Q: The target is an immunity 8 family protein from Actinomycetota, possibly just one domain of it.

Target sequence: MKAVIRSLMSVDVDDLPSWAPEDDRWSLGLRILAGPDDGPGEESFDLTVCSLSWMTDQVRKDGVFAGRHHLIVEWYDWPLIEAHVRRRVATCEGADWAEVAAKIGRFAYWEFEDYVE

Starting design, a 66-residue minibinder: DEELRRKIGLQMLKNEKWIYDNFPKKIAKKLALDAAISGRKYLRKHPDVTLEEFNKYLEKFKKKIQ

The predicted pose of the binder on its target:
């Protein structure tokens, strides 16, 4: 089983391809909606895309920043960001959806990462 | 319809943001997950839902958790 990206979106950005950050200290919440390639449905995986300058500021606040679920880039280049995300998701393969989703969770926050039924 | 799916997904994301803005952090995480589960269940049950109908469902959800 593999994952299919059904949608890429952000609450703060209407059009990801045409967005232009106001300065070089930016971050963007990117929601990946992905589901099984052999069935219906989707789940959310959240990734913070940010500039190197923004990340430098986060590290300087406390001297350390854990960096999990962050994608750091030099400039906002949507084709580059989209290609990277699609490639990372495409390598996530497993016996069932939970295994695939856990692999996506290595780089983007899976909504069920800490879920206990 | 891909555009309808995108618009519905965006409304779900906005609803999640509203939950985080209006509830304490430790409660908001569970409520946001419950909203995602409930919203997906609604979409499976109503495959022909319009954006207007889905927005009415979200407003009903918001009222129930207030």
């Amino acid at each position: 089983m593999k994952a299919v990206i059904r949608s890429l979106m952000s609450v703060d950005v209407d059009d990801l391809p045409s967005w232009a950050p106001e300065d070089d200290r930016w971050s963007l919440g990117l929601r990946i909606l992905a589901g099984p390639d052999d069935g219906p449905g989707e789940e959310s995986f959240d990734l913070t895309v940010c500039s190197l300058s923004w990340m430098t500021d986060q590290v300087r606040k406390d001297g350390v920043f854990a960096g999990r679920h962050h994608l750091i880039v030099e400039w906002y280049d949507w084709p580059l960001i989209e290609a990277h995300v699609r490639r990372r998701v495409a390598t996530c393969e497993g016996a069932d959806w939970a295994e695939v989703a856990a692999k996506i969770g290595r780089f983007a926050y899976w909504e069920f990462e800490d879920y206990v039924e | 319809d891909e555009e309808l799916r995108r618009k519905i997904g965006l409304q779900m994301l906005k609803n999640e943001k509203w939950i985080y803005d209006n509830f304490p952090k430790k409660i908001a995480k569970k409520l946001a997950l419950d909203a995602a589960i409930s919203g997906r269940k609604y979409l499976r049950k109503h495959p022909d839902v319009t954006l207007e109908e889905f927005n009415k469902y979200l407003e009903k959800f918001k009222k129930k958790i207030q």

What is the site like?

A: The target's strands supply Arg6 through Met9, Arg31, Leu33, Glu43 and Ser44. Its loops add Ser10 through Asp12, Glu42, Tyr109, Glu111, Phe112, Asp114 and Tyr115. Two binder helices face this mix of greasy and charged groups. Every structure and binding effect here is a computed prediction, not a measurement. Each variant is compared with the baseline, the best design so far.

Q: What does binder Lys17 to Leu do in helix 1?

A: It ranks worse. Lys17 lies against target Val11, while the Leu variant has no reliable pose. Leucine might seem a natural partner for valine, but lysine's reach or charge may matter.

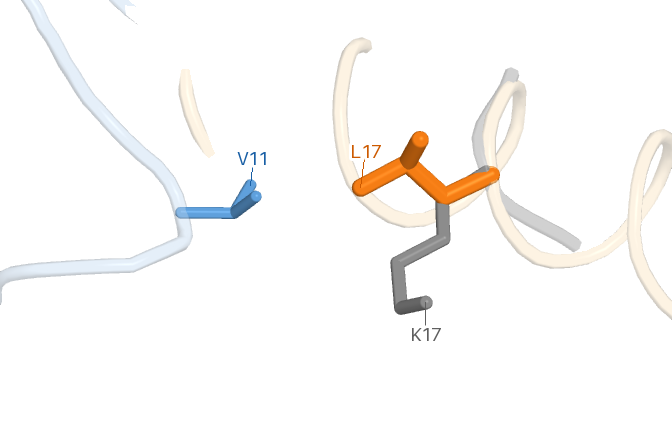
Lys17 to Leu near target Val11, with the old side chain gray, the new one orange and target residues blue. These views use one predicted model apiece and draw its polar contacts as dashes; the text goes by what most predictions agree on, which may be fewer bonds.

Q: And Leu13 to Phe, in the same helix?

A: The ranking is about the same, so Leu stays. Either side chain meets target Met9, Ser10, Val11 and Arg31. Binder Lys14 gains contact with target Val11 while binder Arg40 loses target Glu43. The ring appears tolerated without adding much.

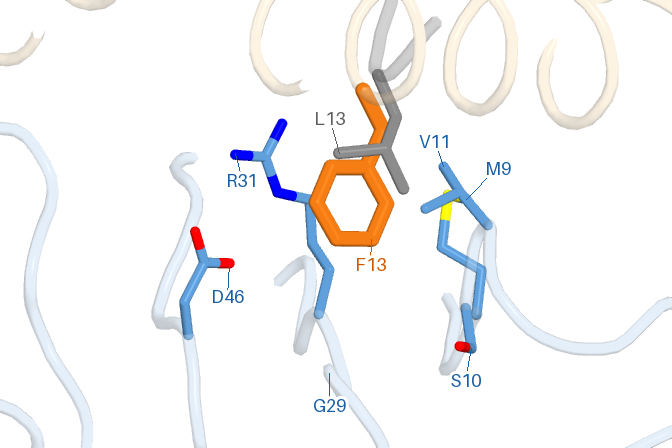
Leu13 to Phe beside target Met9, Ser10, Val11 and Arg31.

Q: What about Arg40 to Lys in helix 2?

A: It underperforms in silico. Arg40 hydrogen-bonds to the backbone of target Glu42, rests against Glu43 and forms a salt bridge with Glu111. With Lys, the binder cannot be placed confidently. Charge alone seems insufficient; arginine's broad guanidinium group can engage several partners at once.

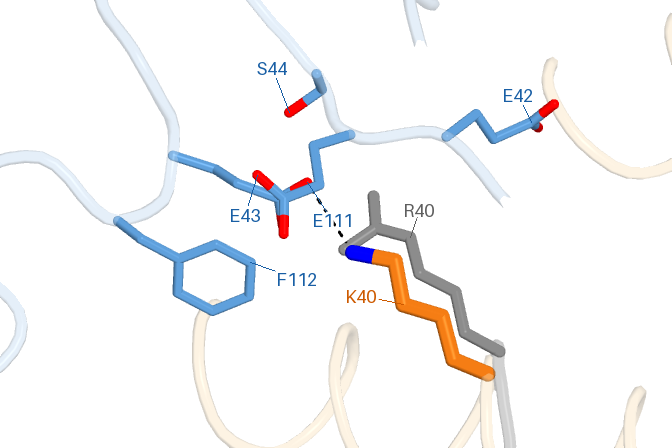
Arg40 to Lys near target Glu42, Glu43 and Glu111.

Q: How does Gly9 to Ala fare in helix 1?

A: It ranks better and becomes the baseline. Gly9 only grazes target Met9 and Leu33, whereas alanine's methyl group packs against Met9. It probably fills a small gap, and alanine also favors a helix more than glycine does.

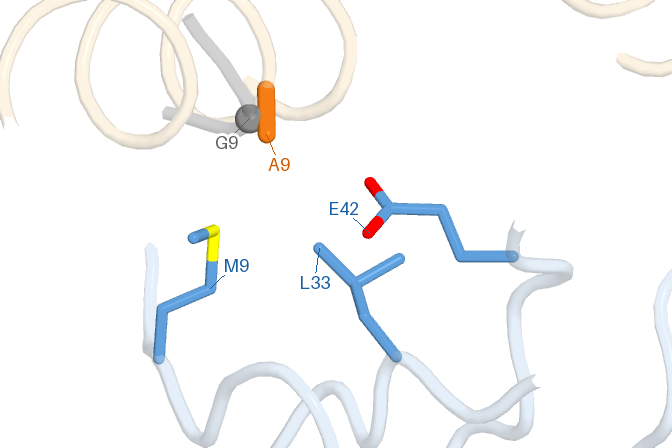
Gly9 to Ala near target Met9 and Leu33.

Q: What happens next door with Leu10 to Phe?

A: Predicted affinity is higher, and Phe10 is carried forward. Leu10 touches target Met9; the ring keeps that contact and reaches Val11 too, plausibly covering more of this hydrophobic patch.

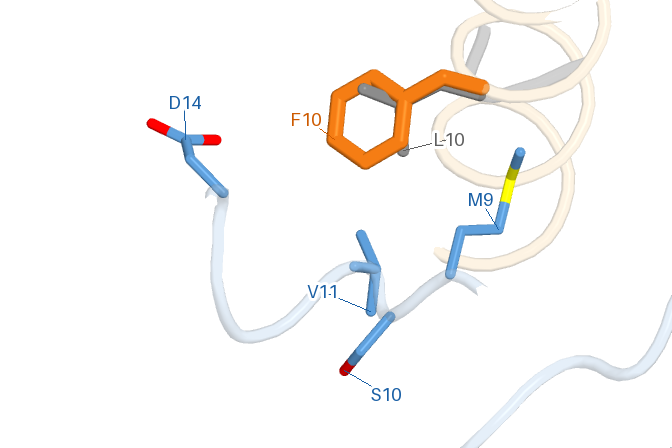
Leu10 to Phe beside target Met9 and Val11.

Q: What about Glu16 to Tyr in helix 1?

A: That ranks far worse. Glu16 makes a salt bridge with target Arg31, and the Tyr variant yields no dependable pose. A bulky ring may be a poor substitute for a slimmer polar partner to the arginine.

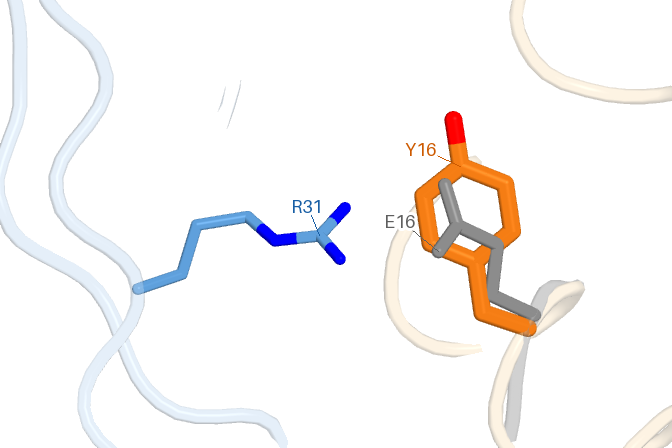
Glu16 to Tyr near target Arg31, with the variant laid onto the earlier design's pose.

Q: And Ala36 to Ser in helix 2?

A: The replacement is predicted to be harmful. Ala36 hardly reaches target Glu111, while Ser hydrogen-bonds to it, so the contacts don't explain the decline. The bond may not repay the cost of taking a hydroxyl out of water.

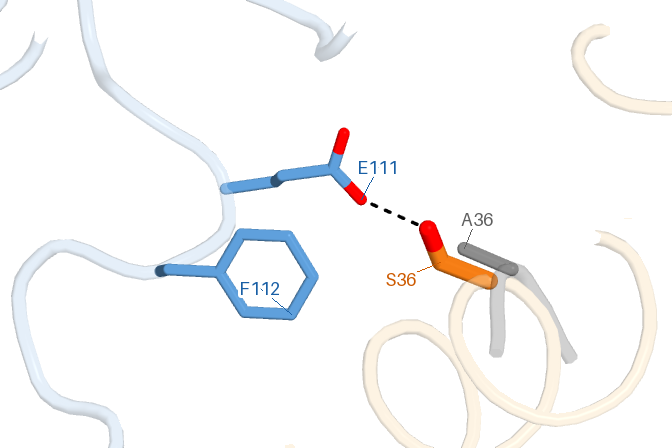
Ala36 to Ser near target Glu111 and Phe112.

Q: What if Glu16 to Gln comes with Lys45 to Glu in helix 2?

A: The pair outperforms the baseline in silico, and both are kept. Gln16 hydrogen-bonds to target Arg31 in place of the salt bridge. Position 45 has no consistent target contact before or after. The contacts don't account for the gain, and neither replacement can be credited alone.

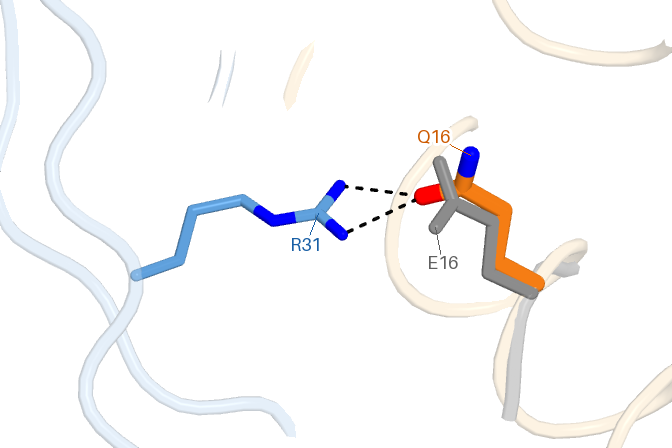
Glu16 to Gln beside target Arg31.

Q: How about Ala36 to Leu with Arg40 to Asn?

A: Predicted affinity is far lower, and no trustworthy pose emerges. Short, neutral Asn is unlikely to reproduce Arg40's links to target Glu42, Glu43 and Glu111. Leu could also crowd Glu111, which Ala36 only brushes. Their shares of the loss cannot be separated.

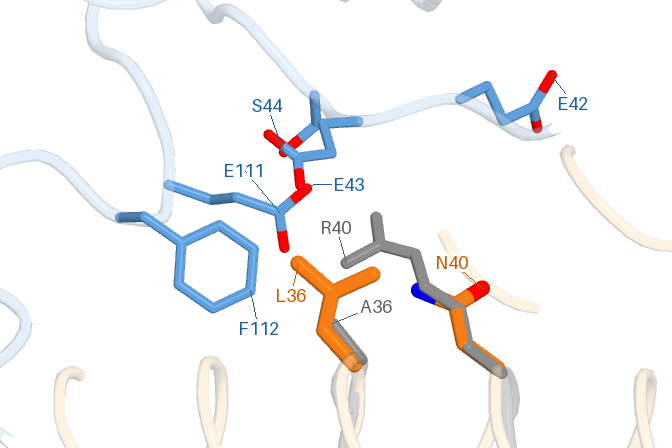
Ala36 to Leu and Arg40 to Asn near target Glu42, Glu43 and Glu111, with the variant laid onto the earlier design's pose.

Q: What does Ile37 to Val do in helix 2?

A: It ranks worse. Both residues lean on target Phe112, but with Val, binder Leu33 loses contact with target Tyr115. Removing one carbon may loosen the packing across this aromatic patch.

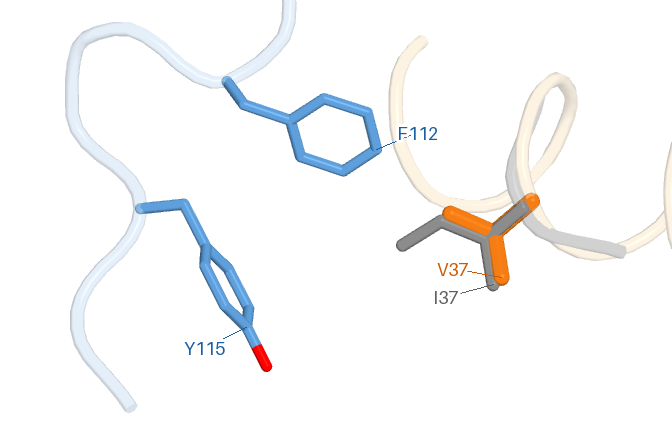
Ile37 to Val near target Phe112 and Tyr115.

Q: And Phe10 to Ile together with Leu13 to Phe?

A: This variant underperforms badly in silico. Ile10 only skims target Met9 and Val11, where Phe10 packs. Phe13 retains target Ser10, Val11 and Arg31 but loses Met9. Binder Arg6 gives up its hydrogen bond to the target's Leu8 backbone and its contact with Met9. Binder Arg40 loses target Glu43, though binder Lys14 gains Val11. Since Phe13 alone is about neutral in an earlier baseline, suspicion falls on Ile10 or the combination.

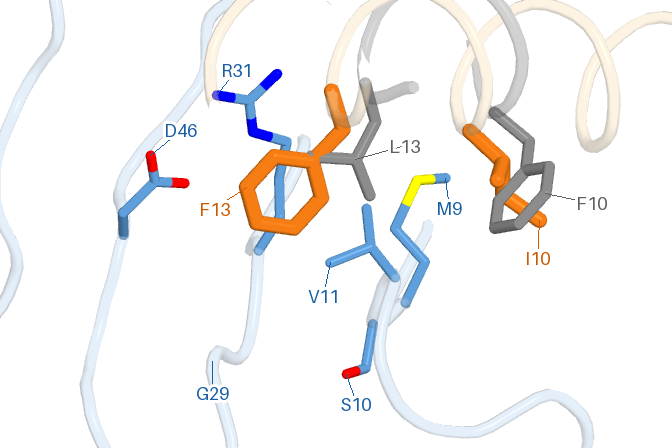
Phe10 to Ile and Leu13 to Phe beside target Met9, Ser10, Val11 and Arg31.

Q: What about Ala9 to Gly with Glu45 to Lys?

A: Restoring these starting residues ranks far worse, and the pose becomes uncertain. The methyl against target Met9 is gone, while Glu45 has no stable contact to lose. The result fits alanine's earlier benefit, but the charge reversal could contribute too.

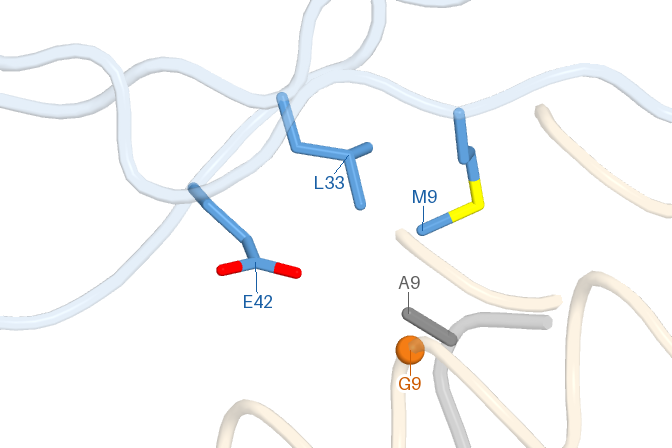
Ala9 to Gly near target Met9 and Leu33.

Q: How does Arg5 to Tyr fare in helix 1?

A: Predicted affinity is lower. In this baseline, binder Arg5 makes only glancing contact with target Arg6 and Glu42. Tyr packs against Glu42, but binder Arg40 loses target Glu43. The ring may disturb that neighboring interaction, and it removes a positive charge near acidic residues.

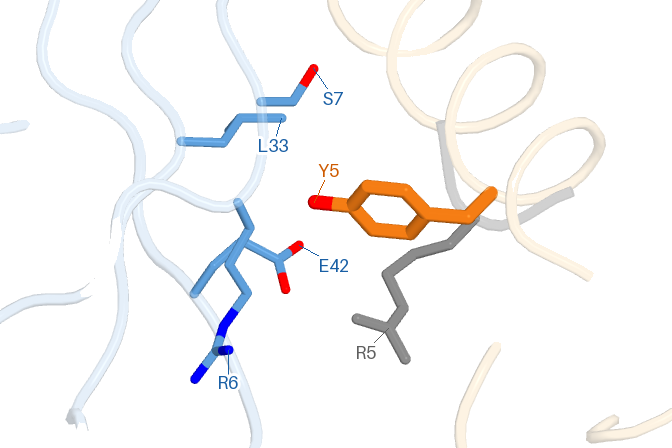
Arg5 to Tyr near target Arg6 and Glu42.

Q: And Lys17 to Ala?

A: It is predicted to be harmful. Ala still touches target Val11, so the contacts offer no clear reason. With Leu also ranking worse, lysine's length or charge may be useful, perhaps because target Asp12 is nearby.

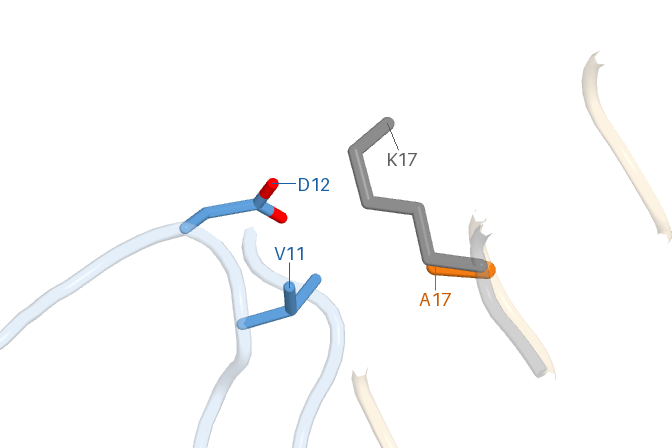
Lys17 to Ala near target Val11 and Asp12.

Q: What does Phe10 to Tyr do?

A: It ranks far worse. Tyr keeps the contact with target Met9 but loses Val11. The added hydroxyl may force the ring away from its position on the nonpolar patch.

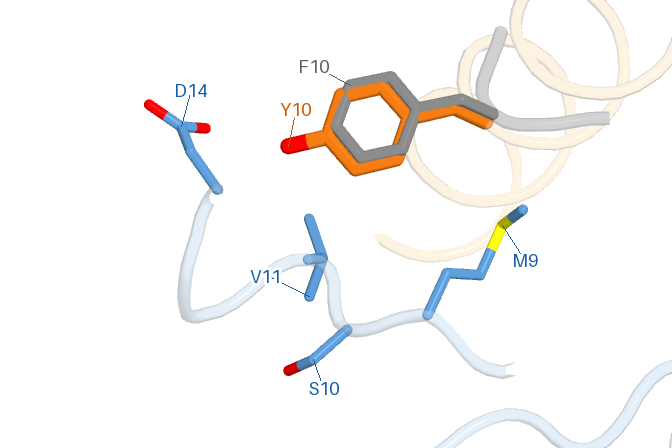
Phe10 to Tyr beside target Met9 and Val11.

Q: What about Gln16 to Phe with Ile37 to Lys?

A: Together they underperform by a wide margin in silico, with no credible pose. Phe cannot make Gln16's hydrogen bond to target Arg31, and Lys puts a charge where Ile37 meets target Phe112. Either could be responsible.

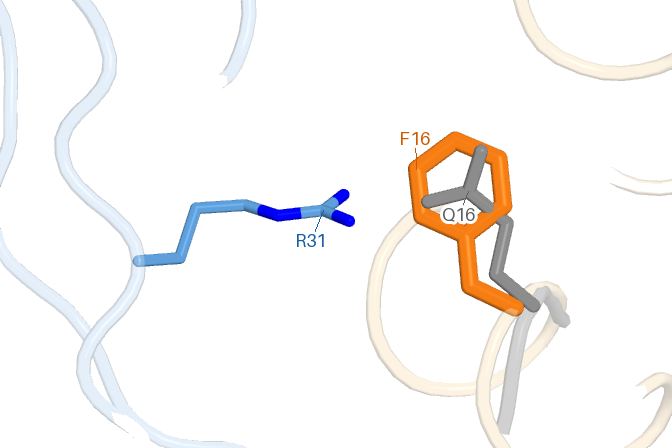
Gln16 to Phe near target Arg31, with the variant laid onto the earlier design's pose.

Q: Which design is best overall?

A: The one carrying Gly9 to Ala, Leu10 to Phe, Glu16 to Gln and Lys45 to Glu. It ranks far better than the start, and its interface is predicted with confidence.

Final sequence: DEELRRKIAFQMLKNQKWIYDNFPKKIAKKLALDAAISGRKYLREHPDVTLEEFNKYLEKFKKKIQ

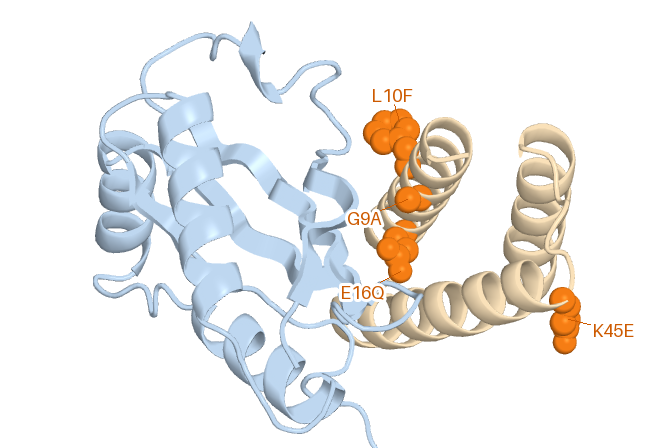
The final complex, with the target pale blue, the binder pale orange and side chains that differ from the start as orange spheres.

Q: So what does this target want from a binder?

A: On helix 1, the predictions favor hydrophobic cover for target Met9 and Val11, from a small Ala9, an aromatic Phe10 and Leu13. They favor Lys17 alongside and a polar partner for target Arg31 at position 16, with Gln preferred only as tested together with Glu45. Binder Arg6 also bonds to the target's Leu8 backbone, though it is never varied.

On helix 2, they favor a full-sized Ile37 against target Phe112, Ala at 36, and Arg40 spanning target Glu42, Glu43 and Glu111. Two other binder residues contribute modelled contacts but remain untested: Leu33 on target Glu111, Phe112 and Tyr115, and Lys29 on target Tyr109 and Asp114.

The predictions argue against Gly at 9, Tyr at 5, 10 or 16, Leu or Ala at 17, Ser at 36, Val at 37 and Lys at 40. Similar chemistry or an extra hydrogen bond does not guarantee a better predicted fit.